# Mutating a nanobody against a Shewanella DUF413 protein

The target is a DUF413 domain-containing protein from Shewanella.

Target sequence: MSNLKFRLSASHFYDDANFPRGFNRCGEFTRVQAELLTLYGLNMRALAAGMLLAENEEEQHFINVVNGIEAANTLIEFTWLKYMSLVTTPKRFFSLSGERNLSKQPALMPSSEY

Starting nanobody, numbered sequentially along its chain: QVQLVEYGGGSVQAGGYLRLSCVASGSGSIIDIMGWYRQAPGKERELVASIDILGRTNYADSVKGRFTISRDNAKNTVYLQMNSLKPEDTAVYYCAAMLGGPFNGLYWGQGTQVTVSS

Backbone model:
């Protein structure tokens, strides 16, 4: 992590809707992966969405991986792809009361297809 | 529900200036990054400039030195000062915001037309 050229995000990334106990306590990420999401996740998302331009080859490779042009080969890239698979895959229905829902219509995905 | 509204578009002669603003409303969450995209006829939408909550900026090469992005966090407002405008800056300019926390995603304004005549 200390040698990453990937820019640190301006603040910590959280996703309480999908990971109410945080990334580290959901069973899907190692401690290092959870830390990467926390420290870099806003910039990962911004690069993936085209909201931030790559400043170096590491960030450009990340963009290429997210767009399916190149295969993932760094922990940051594997971590983001796993995060995206977990948040874009329907894994529950609305609860009986609609509370605590992970509905297909909350802003869980950047797609307009909801 | 986040709503973004752009102001300040219009027509100007080459060499002129315009200042765009975009007000975000309905956000109870921190807006991490705000920015401006543009889309000219027949072209893909491209990032013009973005600014994060710490004030760190990112500019497209085509606008560096001419455009300045800034934000007022108290007003949830982002500004784009456009100087030395060129006809190739003609486009619809869209405000965009990316939120952290429970309002995940990228939000868009409706767009404002900027026309630069030679």

Every structure and binding outcome here comes from computation, and none has been measured.

## Leu99Val and Gly105Ser

We begin with Leu99Val and Gly105Ser in the binder's CDR3, and predicted binding is about the same. Position 99 hydrogen-bonds to the target's Arg45 through its backbone, which valine supplies just as leucine does. Position 105 only grazes that arginine, before and after. We keep the starting design.

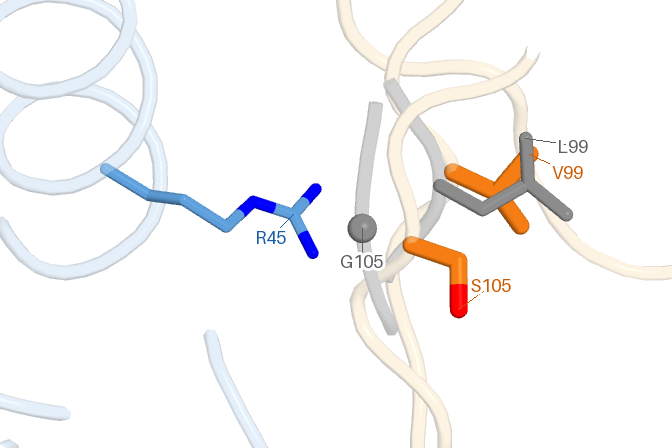
Leu99Val and Gly105Ser beside the target's Arg45, with old side chains gray, new ones orange and target residues blue. In every panel, a dashed line is a polar contact in that particular model; the text follows the consensus of the predictions, so the two can differ.

## Ile33Leu and Gly105Ser

Pairing Gly105Ser with Ile33Leu in CDR1 is predicted to be harmless, but no help. Leucine rests against the target's Met51, as isoleucine does. The pose shifts, and the binder's Phe103 meets the target's Met84 and Val87, yet these added contacts bring no net gain. Neither mutation is kept.

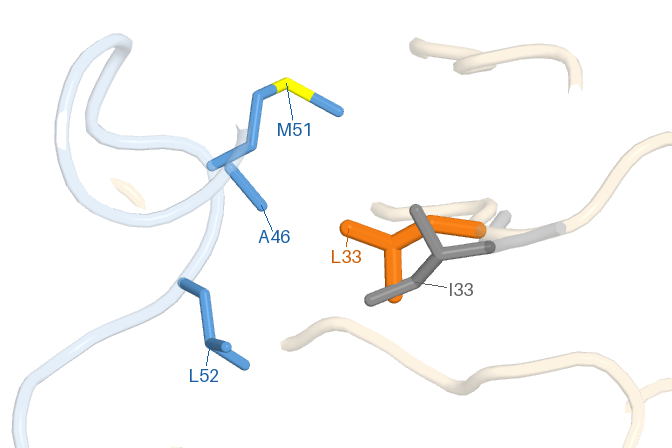
Ile33Leu with the target's Ala46, Met51 and Leu52.

## Met98Trp

Met98Trp, in CDR3, gives a poorer predicted binder. The methionine lies against the target's helical residues Arg45 and Ala46; with tryptophan, the nanobody cannot be placed with confidence. Perhaps a rigid double ring does not fit where a flexible chain does. Met98 stays.

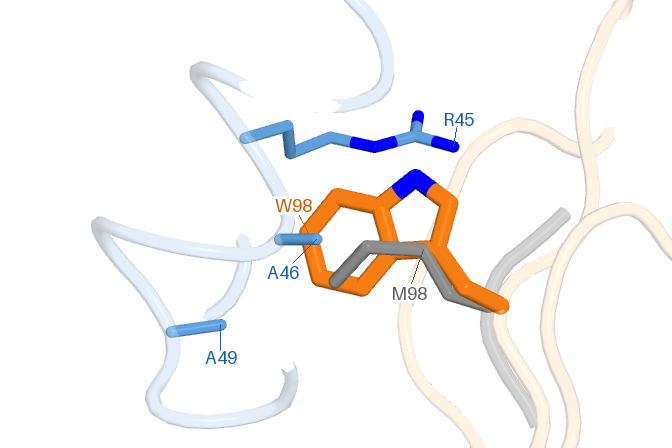
Met98Trp laid onto the earlier design's pose, with the target's Arg45, Ala46 and Ala49.

## Asp32Ile

With Asp32Ile in CDR1, the nanobody is predicted to bind worse. The aspartate sits against the target's Leu42, so you might expect a hydrophobic replacement to suit it. But the variant has no reliable pose, and we drop it. A nonpolar neighbour alone seems a poor guide to what this position needs.

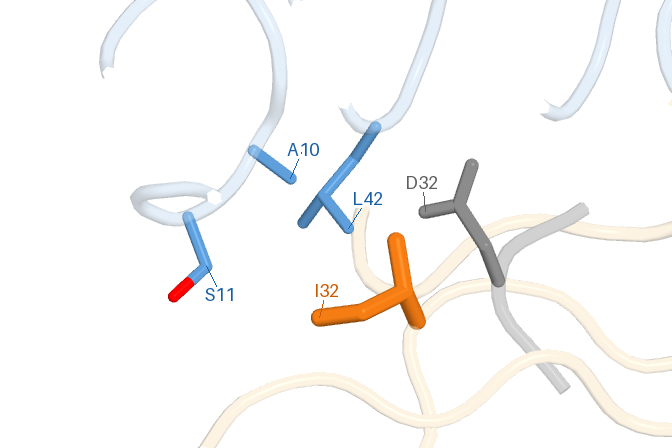
Asp32Ile with the target's Ala10, Ser11 and Leu42.

## Asp52Ala and Gly105Pro

Next come Asp52Ala in CDR2 and Gly105Pro in CDR3, and the modelled interface deteriorates. Originally Asp52 contacts the target's Ala10, and Gly105 brushes its Arg45; afterwards, the pose is uncertain. Alanine may be too short, or proline may restrict the loop, but we cannot separate the two. Both are discarded.

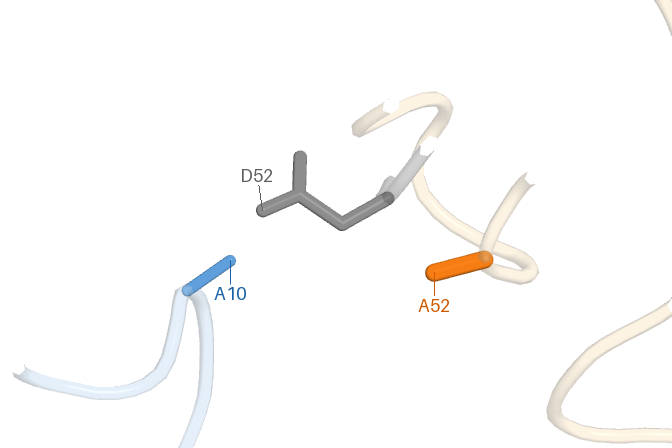
Asp52Ala beside the target's Ala10.

## Gly35Ile and Gly101Ile

Gly35Ile in CDR1 together with Gly101Ile in CDR3 is predicted to be harmful. These glycines make only glancing contact with the target's Met51 and Tyr14, respectively, and no dependable pose emerges once they are replaced. A branched side chain could crowd its neighbours or strain the backbone at either site. The starting design stands.

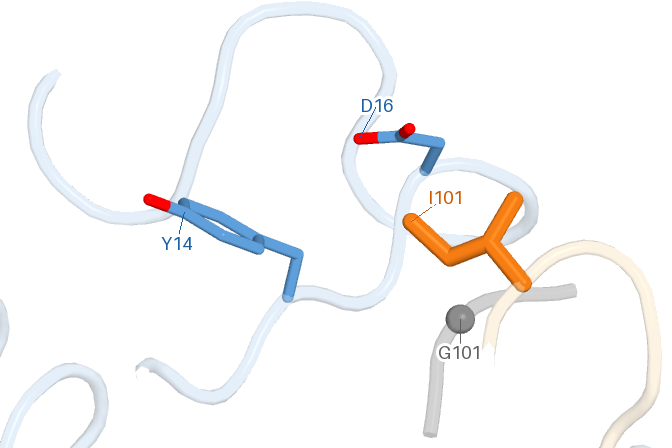
Gly101Ile laid onto the earlier design's pose, with the target's Tyr14 and Asp16.

## Asp52Leu

Asp52Leu, alone in CDR2, makes a poorer predicted binder. We go from an aspartate resting on the target's Ala10 to a complex too uncertain to read. Leucine is close to aspartate in size, so the lost polar group may be what matters, which would also fit the alanine variant. We retain Asp52.

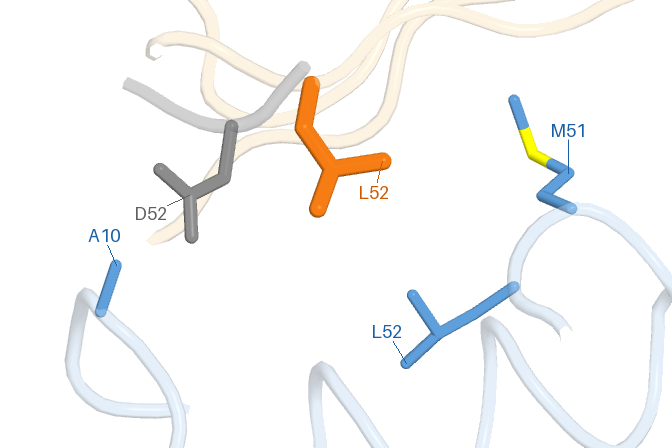
Asp52Leu with the target's Ala10, Met51 and Leu52.

## Asp32Trp

Back in CDR1, Asp32Trp is predicted to weaken binding. A large aromatic group replaces the small acid next to the target's Leu42, and the nanobody has no convincing placement. Isoleucine and tryptophan differ greatly in shape, which suggests that their shared problem is losing the aspartate. We set this variant aside.

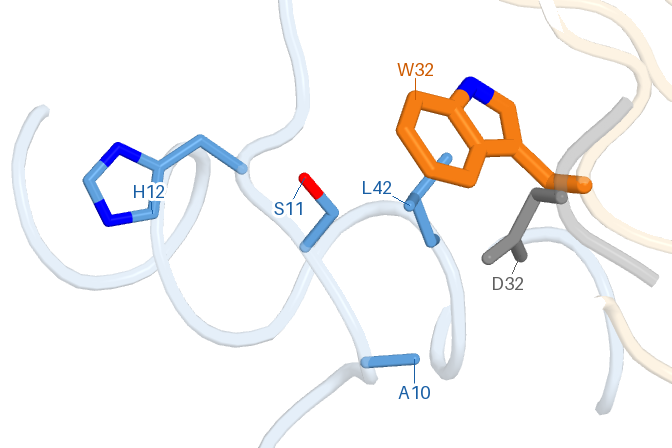
Asp32Trp with the target's Ala10, Ser11, His12 and Leu42.

## Met98Asp and Gly101Met

The CDR3 variant carrying Met98Asp and Gly101Met is predicted to bind worse. Beforehand, Met98 leans on the target's Arg45 and Ala46, while Gly101 scarcely reaches its Tyr14. An acid near Arg45 sounds attractive, but there is no trustworthy pose to show any pairing. Losing methionine's nonpolar surface may be the cost, although either mutation could be responsible. Neither goes forward.

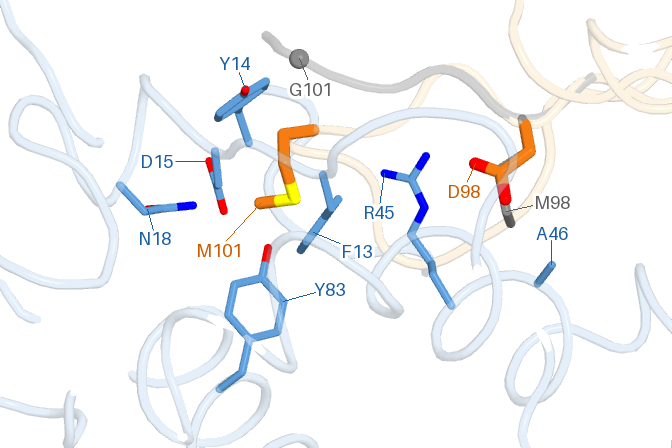
Met98Asp and Gly101Met laid onto the earlier design's pose, with target residues including Tyr14, Asp15, Arg45 and Ala46.

## Asp32Phe and Ser50Tyr

The modelled interface deteriorates with Asp32Phe in CDR1 and Ser50Tyr in CDR2. This removes both the aspartate against the target's Leu42 and the serine that hydrogen-bonds to the target backbone at Met51. Tyrosine holds its hydroxyl much farther out, probably too far for that bond, but the new pose is too doubtful to tell. Both original residues stay.

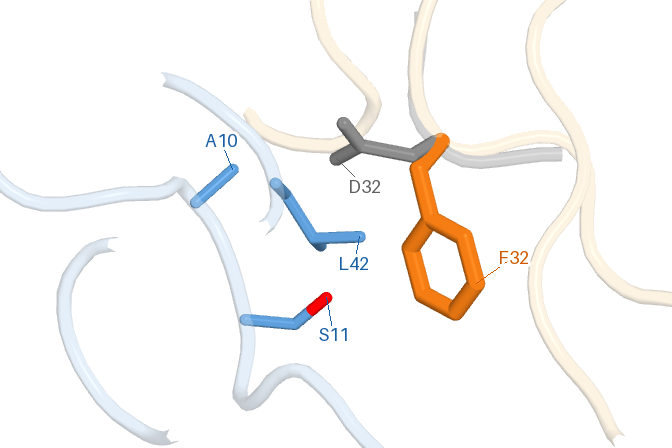
Asp32Phe laid onto the earlier design's pose, with the target's Ala10, Ser11 and Leu42.

## Tyr59Gly and Gly101Arg

Tyr59Gly in CDR2 with Gly101Arg in CDR3 gives a better predicted binder. Position 59 remains in marginal contact with the target's Leu53. Where Gly101 only skims the target's Tyr14, arginine lies against it and forms a salt bridge with nearby Asp16.

A long chain with a positive tip suits such an aromatic and acidic patch. That is a plausible explanation, though neither mutation is tested alone. Both enter the best design so far.

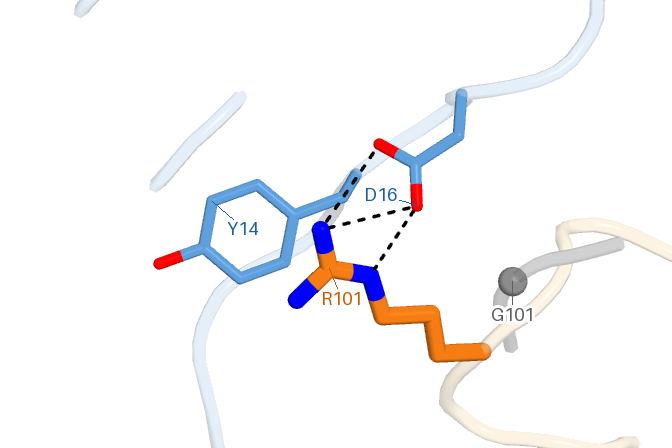
Gly101Arg with the target's Tyr14 and Asp16.

## Arg56Thr and Asn58Val

Adding Arg56Thr and Asn58Val to that design's CDR2 is predicted to be very harmful. Arg56 hydrogen-bonds to the target backbone at Leu8. Asn58 does so at Leu53, while also nestling against the target's Leu52 and Leu53. The variant yields no credible pose, possibly because threonine lacks the reach and valine's side chain cannot hydrogen-bond. We discard the pair.

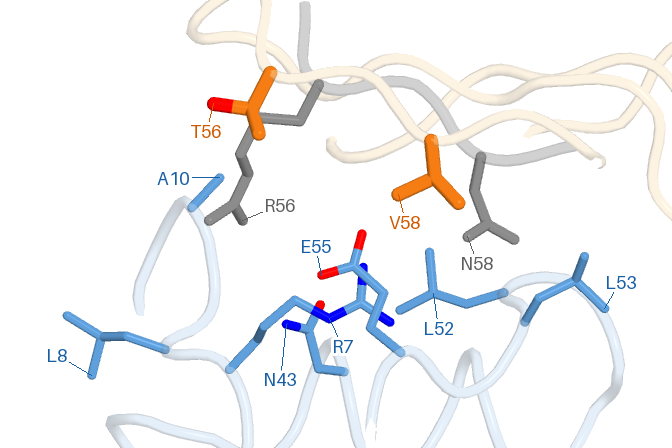
Arg56Thr and Asn58Val with target residues including Leu8, Leu52 and Leu53.

## Ile33Phe

With Ile33Phe in CDR1, the modelled interface improves. Isoleucine engages the target's Met51, whereas phenylalanine spans Leu42, Ala46 and Met51. The ring appears to cover a hydrophobic patch that neither isoleucine nor the earlier leucine fills.

The pose shifts too. The binder's Asn104 gains a hydrogen bond to the target backbone at Tyr14, while its Ala96 and Met98 lose their packing against the target's Met51 and Ala49, respectively. Phe33 joins the best design so far.

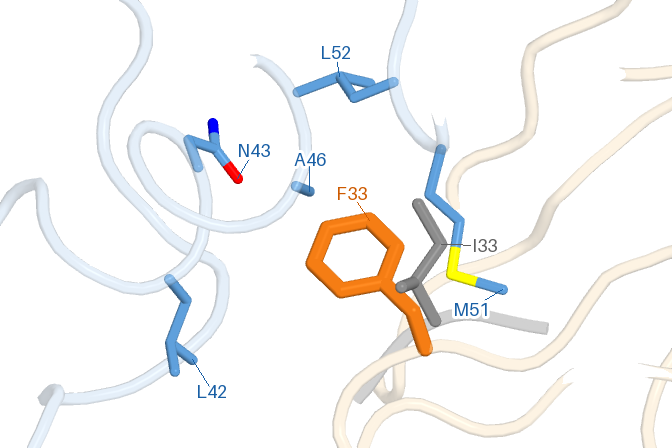
Ile33Phe with target residues including Leu42, Ala46 and Met51.

## Asp32Asn

Asp32Asn, in CDR1, produces a variant that is predicted to bind worse. Asparagine keeps the contact with the target's Leu42 and even adds a hydrogen bond to its Ser11. Elsewhere, however, the binder's Tyr37 and Met98 stop packing against the target's Met51, and Asn104 loses its bond to the Tyr14 backbone.

Every replacement tried here removes a negative charge, so the charge itself may matter, although no salt bridge is seen. Asp32 is retained.

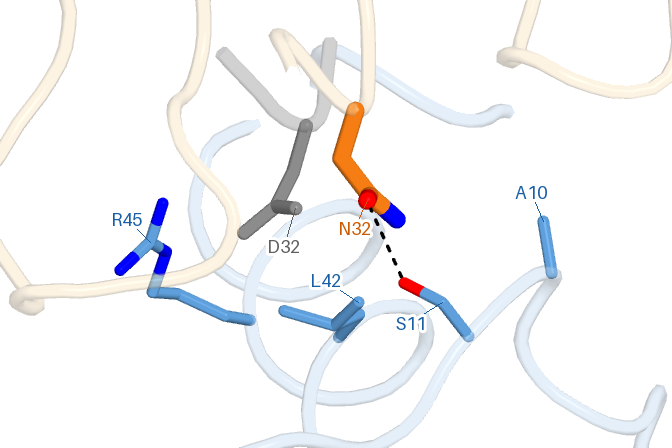
Asp32Asn with the target's Ala10, Ser11, Leu42 and Arg45.

## Phe33Thr and Leu54Asn

Combine Phe33Thr in CDR1 with Leu54Asn in CDR2, and we have a far poorer predicted binder. Threonine still meets the target's Met51 but gives up Leu42 and Ala46. Asparagine hardly reaches the target's Ala10, where leucine makes proper contact, and the binder's Arg56 loses its bond to the Leu8 backbone.

New contacts, from the binder's Tyr37 to the target's Ala49 and Gly50 and from Asn104 to the target's Phe13, do not compensate. Lost hydrophobic coverage is a likely cause, and we keep Phe33 and Leu54.

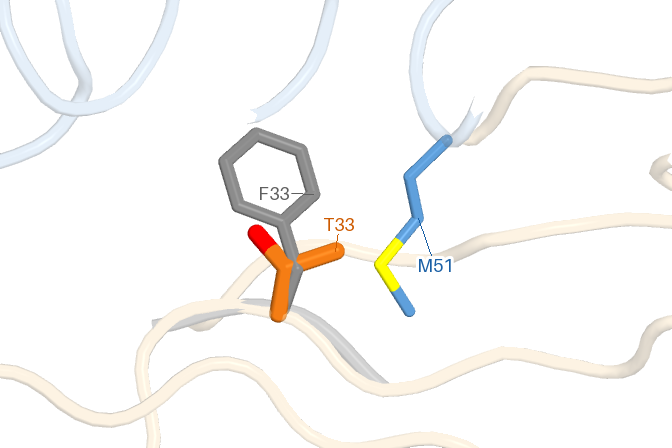
Phe33Thr beside the target's Met51, with the old binder laid onto the new pose.

## Met34Leu and Leu106Glu

Together, Met34Leu in CDR1 and Leu106Glu in CDR3 are predicted to be helpful. Position 34 stays at the fringe of the target's Met51. Leu106, by this stage, only brushes the target's Arg45, Ala49 and Met51; glutamate forms a salt bridge with Arg45 and settles against the target's Ala107 and Leu108.

Trading a loosely engaged hydrophobic residue for a charge partner may outweigh the packing lost between the binder's Tyr37 and Met51, though Leu34 could also contribute. We carry both forward.

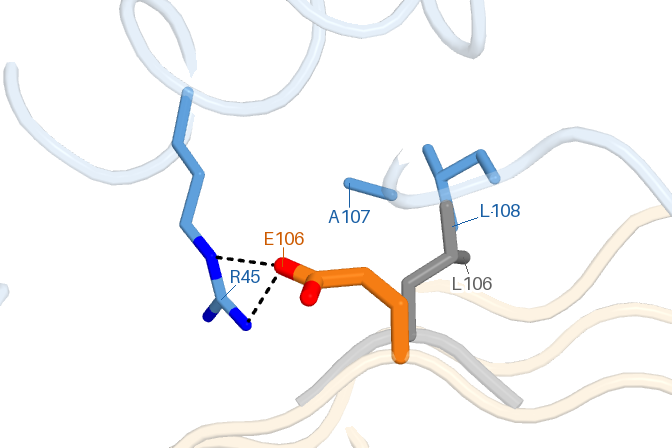
Leu106Glu with the target's Arg45, Ala107 and Leu108, with the old binder laid onto the new pose.

## Leu54Lys and Pro102Arg

With Leu54Lys in CDR2 and Pro102Arg in CDR3, the nanobody is predicted to bind worse. Lysine preserves the contact with the target's Ala10. Pro102 lightly touches the target's Asp16 and Ala17, but in a shifted pose the backbones of Arg102 and Phe103 hydrogen-bond to the target's Arg45, and Phe103 meets its Met84 and Val87.

In exchange, the binder loses Arg101's packing against Asp16, Asn104's bond to the Tyr14 backbone and Gly105's backbone bond to Arg45. Proline may help hold CDR3 in a more favorable arrangement, but the pair leaves that unproven. Neither mutation is kept.

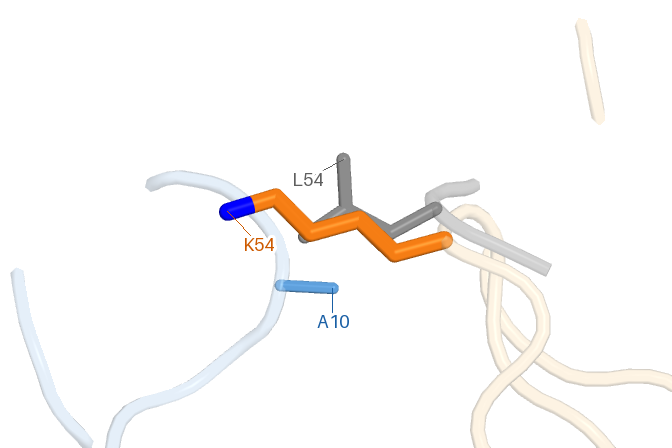
Leu54Lys beside the target's Ala10.

## What this target wants from a binder

The best design overall carries Ile33Phe, Met34Leu, Tyr59Gly, Gly101Arg and Leu106Glu. It is a far better predicted binder than the start, and its interface is modelled with confidence.

Final sequence: QVQLVEYGGGSVQAGGYLRLSCVASGSGSIIDFLGWYRQAPGKERELVASIDILGRTNGADSVKGRFTISRDNAKNTVYLQMNSLKPEDTAVYYCAAMLGRPFNGEYWGQGTQVTVSS

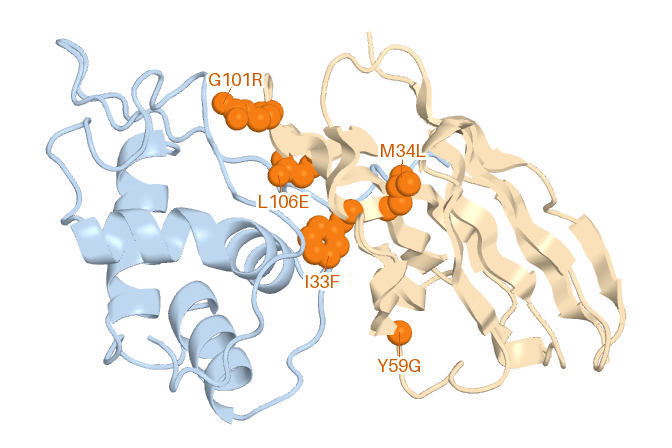
The whole final complex, with the target pale blue, the binder pale orange and side chains that differ from the start as orange spheres.

The predictions favor a binder that covers the target's Leu42, Ala46 and Met51 with nonpolar side chains. That means an aromatic ring at binder position 33, the one gain traced to a single mutation, supported by flexible Met98 and framework Leu47.

Around that patch, they favor hydrogen bonds to the target backbone from the binder's Tyr37, Ser50, Arg56, Asn58 and Asn104, with Asp52 and Leu54 against the target's Ala10. They also appear to favor complementary charges in CDR3: Arg101 for the target's Asp16 and Glu106 for its Arg45, though each arrives with another mutation.

On this computed evidence, avoid replacing the binder's Asp32, making position 52 hydrophobic, putting a bulky ring at 98, or shortening the side chains at 33 and 54 or at 56 and 58 together. And judge any new contact by the whole interface, because the predictions can favor the existing network over a hydrogen bond gained at its expense.